# Side-chain edits in an antibody Fv directed at a fungal Cx9C protein

The target is mitochondrial Cx9C motif-containing protein 4 from Agaricomycetes, or possibly one domain of it. Its site combines hydrophobic helical surfaces, an adjoining loop and a charged patch near the C terminus.

Target sequence: MASKNSEPPCQTEACSLQSCLNKNTYSPERCDEHLKNLYLCCQKMYDDDSDGRTESTACPMPDVVKRWIKDHST

Starting Fv: VH: QVQLVQSGAEVKKPGSSVKVSCKASGGFFGIFPFSWVRQAPGQGLEWMGGILGALDRINYAQKFQGRVTITADESTSTAYMELSSLRSEDTAVYYCARGLELLTLSSLAVWGKGTTVTVSS VL: QSVLTQPPSVSAAPGQKVTISCSGSSSNIGSNYVSWYQQLPGTAPKLLIYDNDERLSGIPDRFSGSKSGTSATLGITGLQTGDEADYYCGTSDGSDDFYLVFGGGTKLTVL

Predicted starting complex, target first:
Amino acid sequence: MASKNSEPPCQTEACSLQSCLNKNTYSPERCDEHLKNLYLCCQKMYDDDSDGRTESTACPMPDVVKRWIKDHST
Amino acid sequence: QVQLVQSGAEVKKPGSSVKVSCKASGGFFGIFPFSWVRQAPGQGLEWMGGILGALDRINYAQKFQGRVTITADESTSTAYMELSSLRSEDTAVYYCARGLELLTLSSLAVWGKGTTVTVSS
Amino acid sequence: QSVLTQPPSVSAAPGQKVTISCSGSSSNIGSNYVSWYQQLPGTAPKLLIYDNDERLSGIPDRFSGSKSGTSATLGITGLQTGDEADYYCGTSDGSDDFYLVFGGGTKLTVL
């Protein structure tokens, strides 16, 4: 039985980042907080995933997200 | 996991053009970089160029500059690569691939299955 | 005509170790992260190693990467017949974060 798909995890944060970048083509640094919010959402999704089965097309792979946050958490 | 679905095989005559599509099922096309990579029979991988749609950034390898055009349609999450003035040496498999990281290109993490383009008279 | 030089082929017996080199320059390997790709016969390339030495999730730990100066190395231990493939290194140019180049590729034969 097919069920109605919910939106992918972190879709709101990804759409917000894309919208910000579209409006700030020449000044992408104005969207840095949106970028950080998406990475944080992706990390929470992976951290909450006890079975290791959660994924989202809005998110980089788990190891990439972990490293990005480590590198940008100073 | 995003899947990259490419258009079907093409047979073309010398001097014509080909346009290959790559749809990113599951969305979020513009915040990831996408690249086109080709491989002639028995040969290695050649990066042709790429696009980062949210910032309207496009770059081409020098070898293909002037013959390749890479575009994107954000509403359908589809990238396109058009190669003009085809020659027999352009017979190859053409891959699209999505970058590993948001907004920057460091490596190619997700690959389409490739589109075979055959150029013969 | 690749700016990244790989040996055309390497071979070793099942269970043994092999290394595959990738030689570049200060502007590419020397200044940028190196990735390694496996291409099994008749398939698309698959990313194995990124950021010089990080294995993608699901890649066996008998695959390893390293970088020193302007050279990078892919190591494969405990060789299996299923490891027969072409292997490519890849990197960017440090002056352009939106450009990739691949090595010429190395055919691994497991004898």

Residues are numbered sequentially along each chain, without an antibody numbering scheme. All structures are predicted, and the binding outcomes are computed from them rather than measured. Each mutant is built on and compared with the best design so far, called the incumbent.

## Mutant 1

The heavy-chain edits are I to F at position 31, L to A at position 55 and A to L at position 109. I31 packs against target L17 and Q18, L55 meets target L21 and P28, and A109 grazes target M61. This variant is predicted to lose affinity. No reliable pose emerges, so the loss cannot be traced to a particular contact.

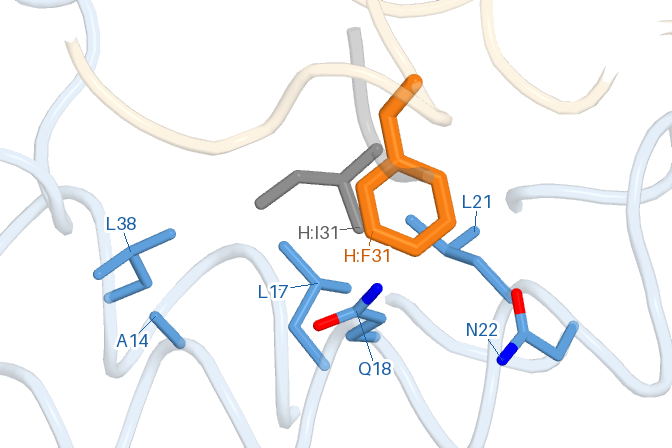
Heavy-chain I to F at position 31 near target L17, Q18 and L21, with the old side chain gray, the new one orange and target residues blue. Each close-up shows one of several predicted models, with close polar atoms joined by dashes; some don't hold up in repeat predictions, and the text doesn't count them.

## Mutant 2

The edit is heavy-chain L to A at position 100, in CDR-H3, where leucine rests on target V64. Following it, the modelled complex is much more stable, and the mutant becomes the incumbent. A100 only brushes target P60 and V64, but hydrogen bonds appear from the heavy-chain L102 backbone to target Y39 and from light-chain Y50 to the target D63 backbone. Removing bulk probably lets neighboring residues settle closer.

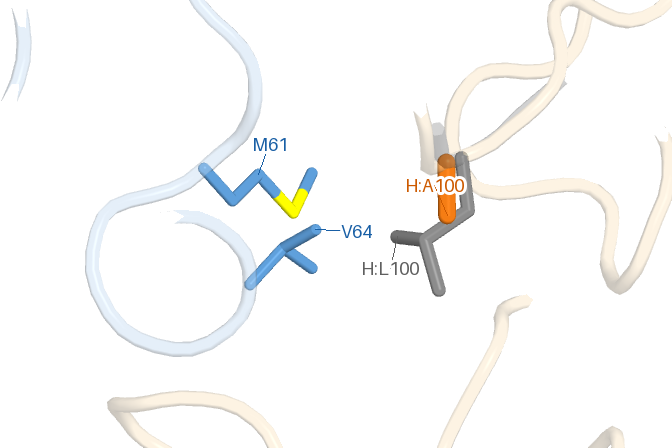
Heavy-chain L to A at position 100 beside target M61 and V64.

## Mutant 3

The heavy-chain edits are F to T at position 28 and D to V at position 56. F28 covers target Q11, A14 and A58, while D56 hardly reaches target T25. The pair is predicted to bind more loosely than the incumbent. V56 packs on T25, but T28 retains only A14, and heavy-chain G26 loses its backbone hydrogen bond to target T57. Reduced coverage may contribute, although neither edit is isolated.

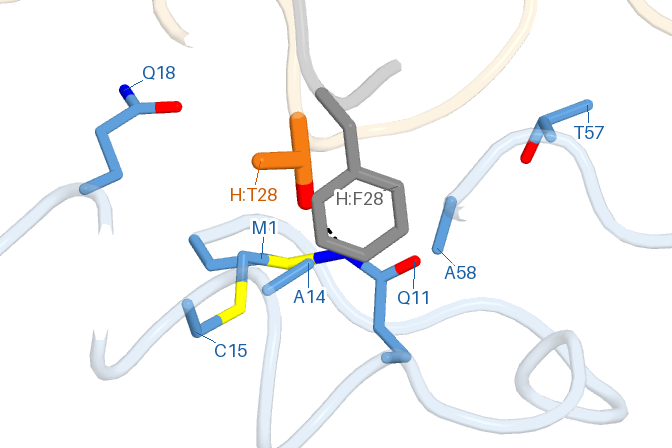
Heavy-chain F to T at position 28 near target Q11, A14 and A58.

## Mutant 4

The heavy-chain edits are F to Y at position 28 and L to R at position 55. F28 lies against target Q11, A14 and A58, and L55 against target L21, T25 and P28. Against the incumbent, predicted binding is far weaker, and the pose changes. Y28 now hydrogen-bonds to target D32 and the target P28 backbone, while R55 bonds to the backbone of target S56 and C59. Placing a charge on a largely nonpolar patch may disfavor the original arrangement.

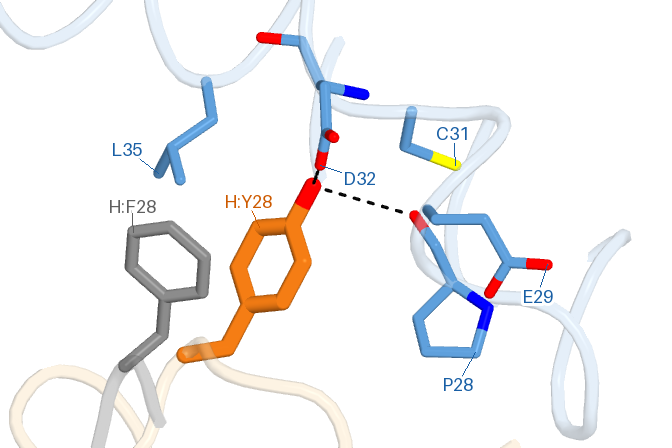
Heavy-chain F to Y at position 28 near target P28, D32 and L35, with the old binder laid onto the new pose.

## Mutant 5

Heavy-chain F to W at position 28 and I to E at position 31 accompany light-chain Y to W at position 33. F28 contacts target Q11, A14 and A58, I31 contacts target A14, L17 and Q18, and Y33 skims target R67. With these edits, computed binding comes out far weaker, without a dependable pose. Burying a carboxylate or accommodating larger rings could be costly, but the causes cannot be separated.

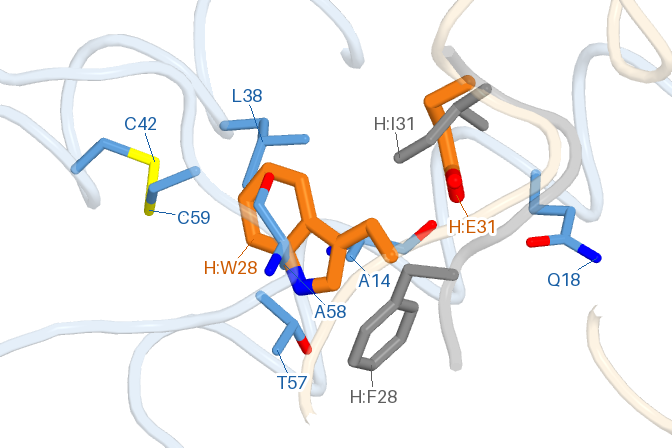
Heavy-chain F to W at position 28 and I to E at position 31 near target A14, Q18 and A58, with the mutant laid onto the earlier pose.

## Mutant 6

The edits are heavy-chain G to Y at position 26 and light-chain D to Y at position 51. The G26 backbone hydrogen-bonds to target T57, and D51 forms a salt bridge with target R67. If both are applied, binding is expected to stay about flat, so the incumbent stands. Y26 packs on T57 and Y51 on R67. Aromatic packing may compensate for the lost polar interactions.

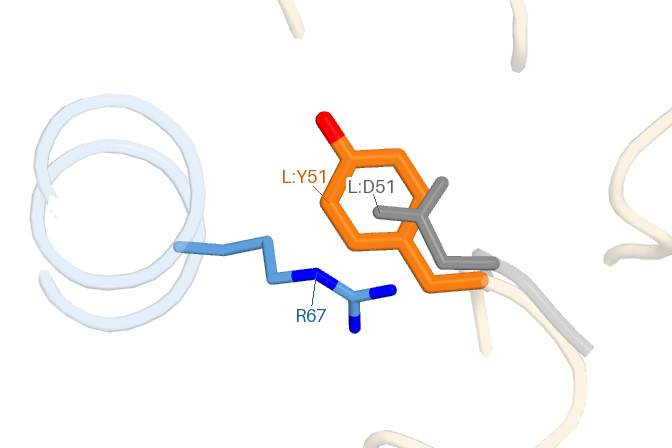
Light-chain D to Y at position 51 beside target R67.

## Mutant 7

Heavy-chain I to N at position 31 joins light-chain Y to F at position 33 and L to N at position 56. I31 sits on target A14, L17 and Q18, Y33 just reaches target R67, and L56 packs on target M61. The variant roughly keeps its predicted affinity and is not retained. N31 still packs on L17 and Q18 and hydrogen-bonds to the A14 backbone, which may offset its polarity. F33 rests on R67, while N56 has little contact with M61.

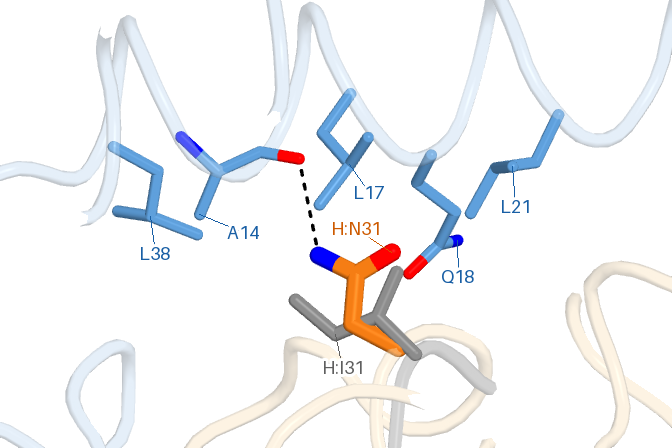
Heavy-chain I to N at position 31 near target A14, L17 and Q18.

## Mutant 8

The heavy-chain edits are F to M at position 32, L to M at position 103 and A to I at position 109. F32 packs on target A58 and P60, L103 on target L21 and L35, and A109 on target M61. Following these edits, the modelled complex is much less stable. M103 and I109 keep their partners, but M32 only grazes target C59 and P60, and heavy-chain Q1, G26 and R98 lose hydrogen bonds to the target loop. A flexible methionine may support this loop less well than a ring.

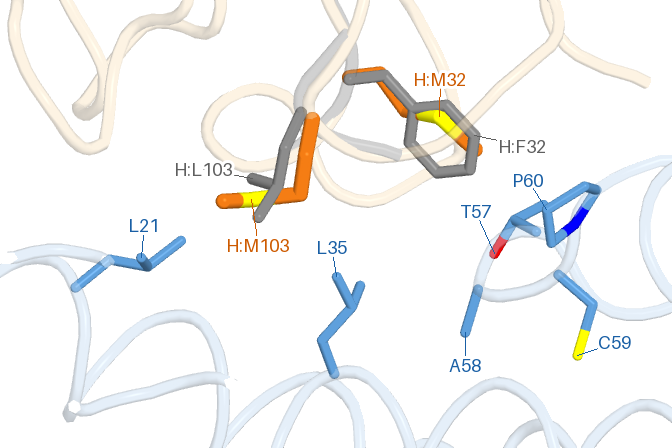
Heavy-chain F to M at position 32 and L to M at position 103 near target L21, L35, A58 and P60.

## Mutant 9

The heavy-chain edits are A to N at position 54, L to R at position 55 and L to F at position 103. All the original residues touch target L21, with L55 also reaching target T25 and P28, and L103 reaching target L35. The combination is predicted to be far looser than the incumbent. Its pose is unresolved, but added polarity and bulk around L21 are plausible liabilities.

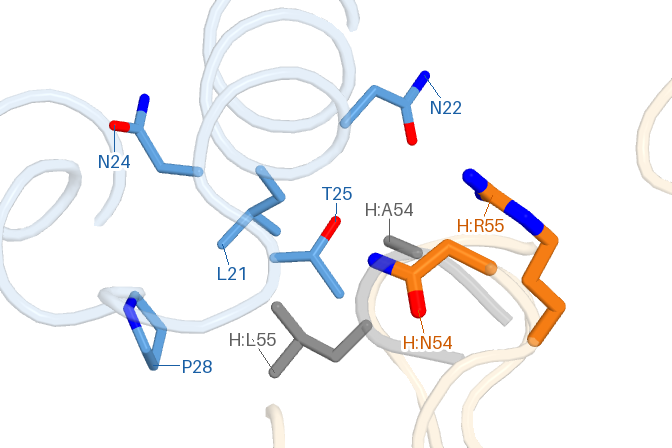
Heavy-chain L to R at position 55 and A to N at position 54 near target L21, T25 and P28, with the mutant laid onto the earlier pose.

## Mutant 10

Heavy-chain I to S at position 31 and L to F at position 103 accompany light-chain S to I at position 57. I31 contacts target A14, L17 and Q18, L103 contacts target L21 and L35, and S57 hydrogen-bonds to target D63. Relative to the incumbent, computed binding is far weaker, again without a trustworthy pose. Sharing F103 with mutant 9 makes that residue suspect, though it is never tested alone.

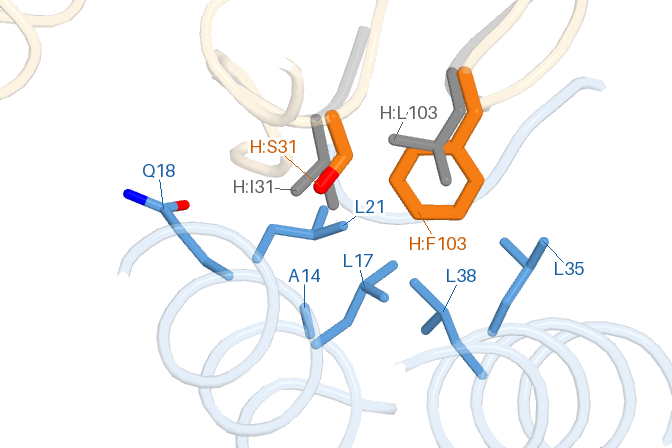
Heavy-chain I to S at position 31 and L to F at position 103 near target L17, L21 and L35, with the mutant laid onto the earlier pose.

## Mutant 11

The edits are heavy-chain G to P at position 26 and light-chain L to N at position 56. G26 bonds through its backbone to target T57, and L56 lies on target M61. With this pair, predicted binding comes out weaker. N56 keeps contact with M61, but P26 scarcely meets T57, and backbone hydrogen bonds to target Y39 and D63 disappear elsewhere. Because mutant 7 tolerates N56, the rigid proline is the likelier cause.

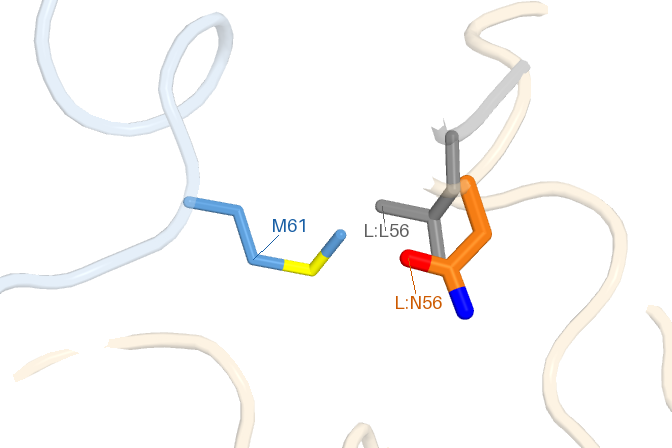
Light-chain L to N at position 56 beside target M61, with the old binder laid onto the new pose.

## Mutant 12

The edit is light-chain S to L at position 57, where serine hydrogen-bonds to target D63 through both backbone and side chain. If it is applied, binding is expected to remain about level, leaving the incumbent in place. L57 preserves the backbone bond, suggesting that the hydroxyl is dispensable.

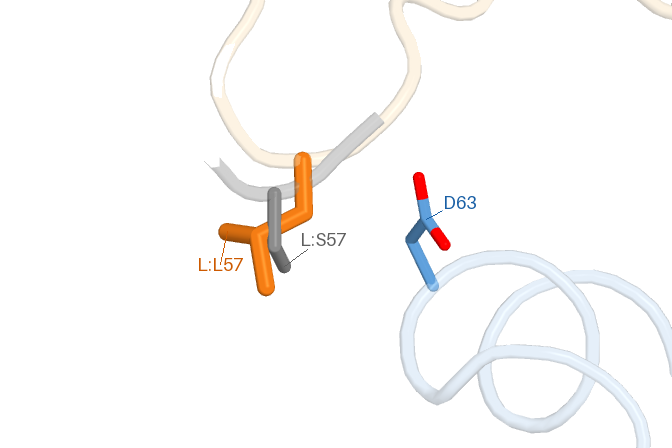
Light-chain S to L at position 57 beside target D63.

## Mutant 13

The edit is heavy-chain L to D at position 102. The leucine packs among target L35, L38, Y39 and P60, and its backbone hydrogen-bonds to Y39. This variant is predicted to lose a great deal of affinity, and no credible pose remains. Aspartate probably pays heavily for shedding water in this hydrophobic pocket while filling less of it.

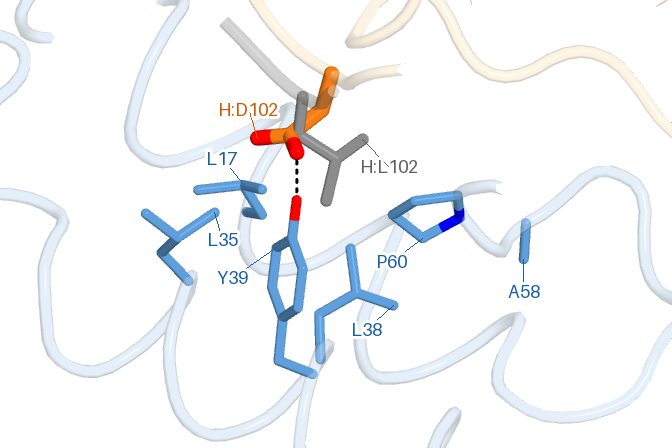
Heavy-chain L to D at position 102 among target L35, L38, Y39 and P60.

## Mutant 14

The heavy-chain edits are G to L at position 27 and L to F at position 102. G27 makes marginal contact with target T57, while L102 occupies the pocket of target L35, L38, Y39 and P60. Following these edits, the modelled complex is more stable, and both pass into the new incumbent. F102 keeps the pocket contacts and reaches target C42, while L27 packs on target P8. The added nonpolar contact may outweigh lost hydrogen bonds from heavy-chain G26 and R98 to T57, but neither edit can take sole credit.

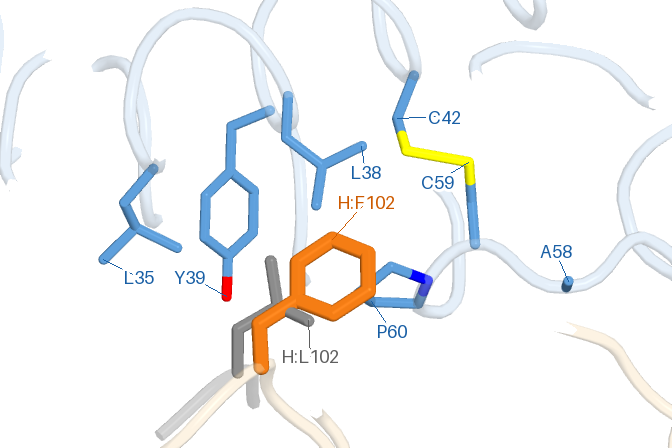
Heavy-chain L to F at position 102 among target L35, L38, Y39, C42 and P60.

## Mutant 15

The edit is heavy-chain I to F at position 31, this time alone, where isoleucine packs on target L17 and Q18. It is predicted to make binding far looser than the incumbent's. As in mutant 1, no reliable pose forms. The space against this helix probably cannot hold a ring, although it accepts the compact asparagine of mutant 7.

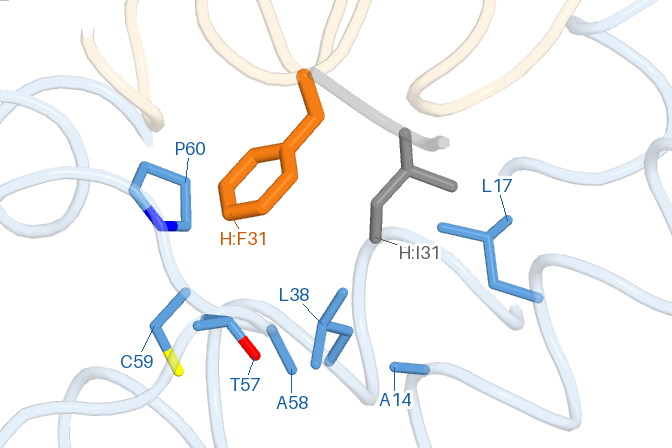
Heavy-chain I to F at position 31 near target A14, L17 and L38.

## Mutant 16

The heavy-chain edits are A to M at position 54, F to Y at position 102 and A to W at position 109. A54 brushes target L21 and N22, F102 fills the pocket extending to target C42, and A109 meets target M61. Against the incumbent, computed binding is far weaker. Y102 loses C42 but hydrogen-bonds to the target A58 backbone, M54 packs on target Q18 and L21, and W109 covers target P60 and M61. These contacts do not explain the loss, though crowding or burial of the hydroxyl might.

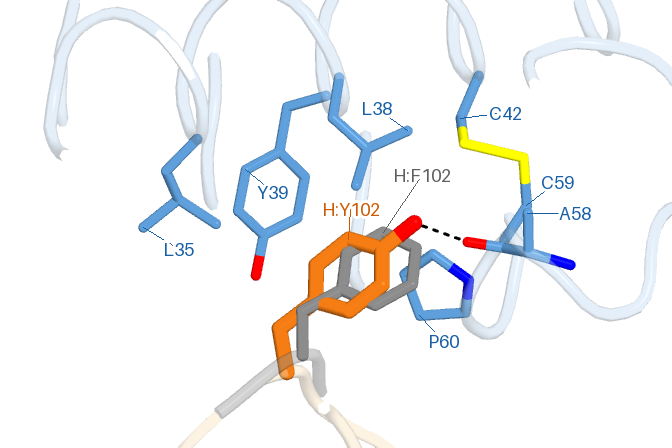
Heavy-chain F to Y at position 102 among target L38, Y39, C42 and A58.

## Mutant 17

Heavy-chain F to L at position 29 and E to D at position 101 accompany light-chain E to V at position 54. F29 has no consistent target contact, E101 skims target Y39, P60, V64 and W68, and E54 forms a salt bridge with target R67. With these edits, predicted binding comes out stronger, and all are carried forward. D101 hydrogen-bonds to Y39 and packs on V64, while V54 packs on target D63 and R67. L29 settles on target A14 and A58 as heavy-chain F28 leaves target Q11 and A14. Shorter side chains may fit more closely here, but their contributions are not separated.

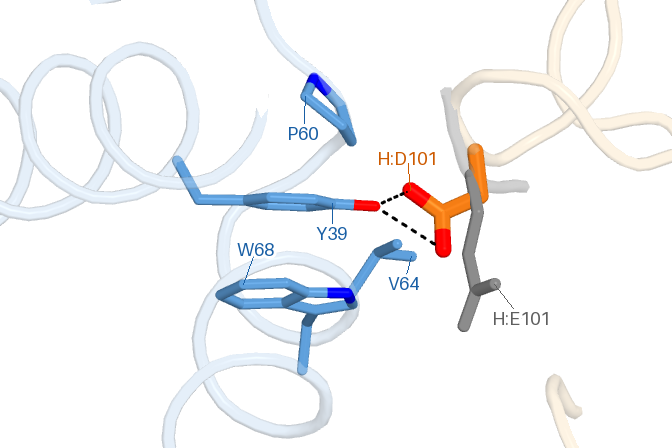
Heavy-chain E to D at position 101 near target Y39, P60, V64 and W68.

## Mutant 18

The edit is light-chain S to T at position 57, whose backbone hydrogen-bonds to target D63. If it is applied, binding is expected to stay essentially flat, and the incumbent is kept. T57 adds a side-chain hydrogen bond to D63, but, as mutant 12 suggests, that bond seems to matter little.

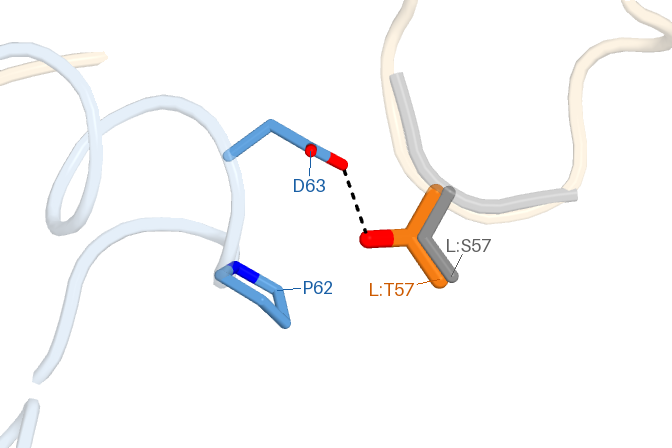
Light-chain S to T at position 57 beside target P62 and D63.

## Overall best design

Mutant 17 is the best design, with a confidently modelled interface and much stronger predicted binding than the starting Fv. Its new residues are heavy-chain L27, L29, A100, D101 and F102, and light-chain V54.

Final Fv: VH: QVQLVQSGAEVKKPGSSVKVSCKASGLFLGIFPFSWVRQAPGQGLEWMGGILGALDRINYAQKFQGRVTITADESTSTAYMELSSLRSEDTAVYYCARGADFLTLSSLAVWGKGTTVTVSS VL: QSVLTQPPSVSAAPGQKVTISCSGSSSNIGSNYVSWYQQLPGTAPKLLIYDNDVRLSGIPDRFSGSKSGTSATLGITGLQTGDEADYYCGTSDGSDDFYLVFGGGTKLTVL

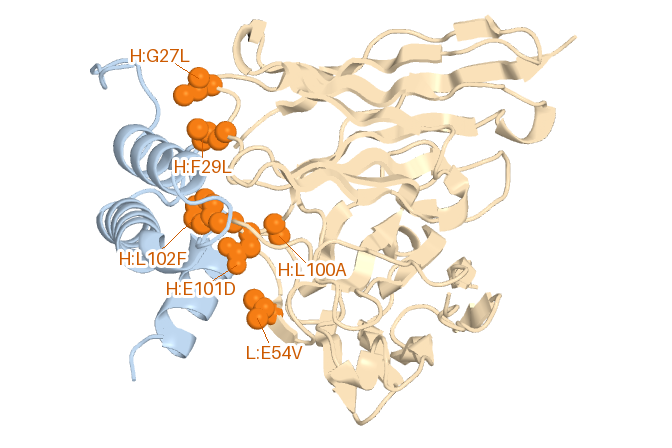
The final complex, with the target pale blue, the binder pale orange and side chains that differ from the start shown as orange spheres.

## What the predictions favor

The predictions favor a hydrophobic heavy-chain core. Position 102 suits leucine or phenylalanine in the pocket of target L35, L38, Y39 and P60. Position 100 does best with alanine in place of leucine, and position 31 needs a compact side chain against target L17 and Q18. Combined edits give weaker support for keeping heavy-chain F32 on the target loop and L55 and L103 around target L21. They also support leucines at heavy-chain positions 27 and 29, and D101 as a hydrogen-bond partner for target Y39.

The light-chain edge appears more permissive. The final design pairs light-chain D51 and D53 with target R67, yet packing can apparently replace an individual salt bridge. Light-chain position 57 accepts serine, threonine or leucine while its backbone holds target D63.

The clearest heavy-chain residues to avoid are aspartate at 102 and phenylalanine at 31. Proline at 26, arginine at 55, phenylalanine at 103 and larger residues at 109 also warrant caution, although they appear only alongside other edits.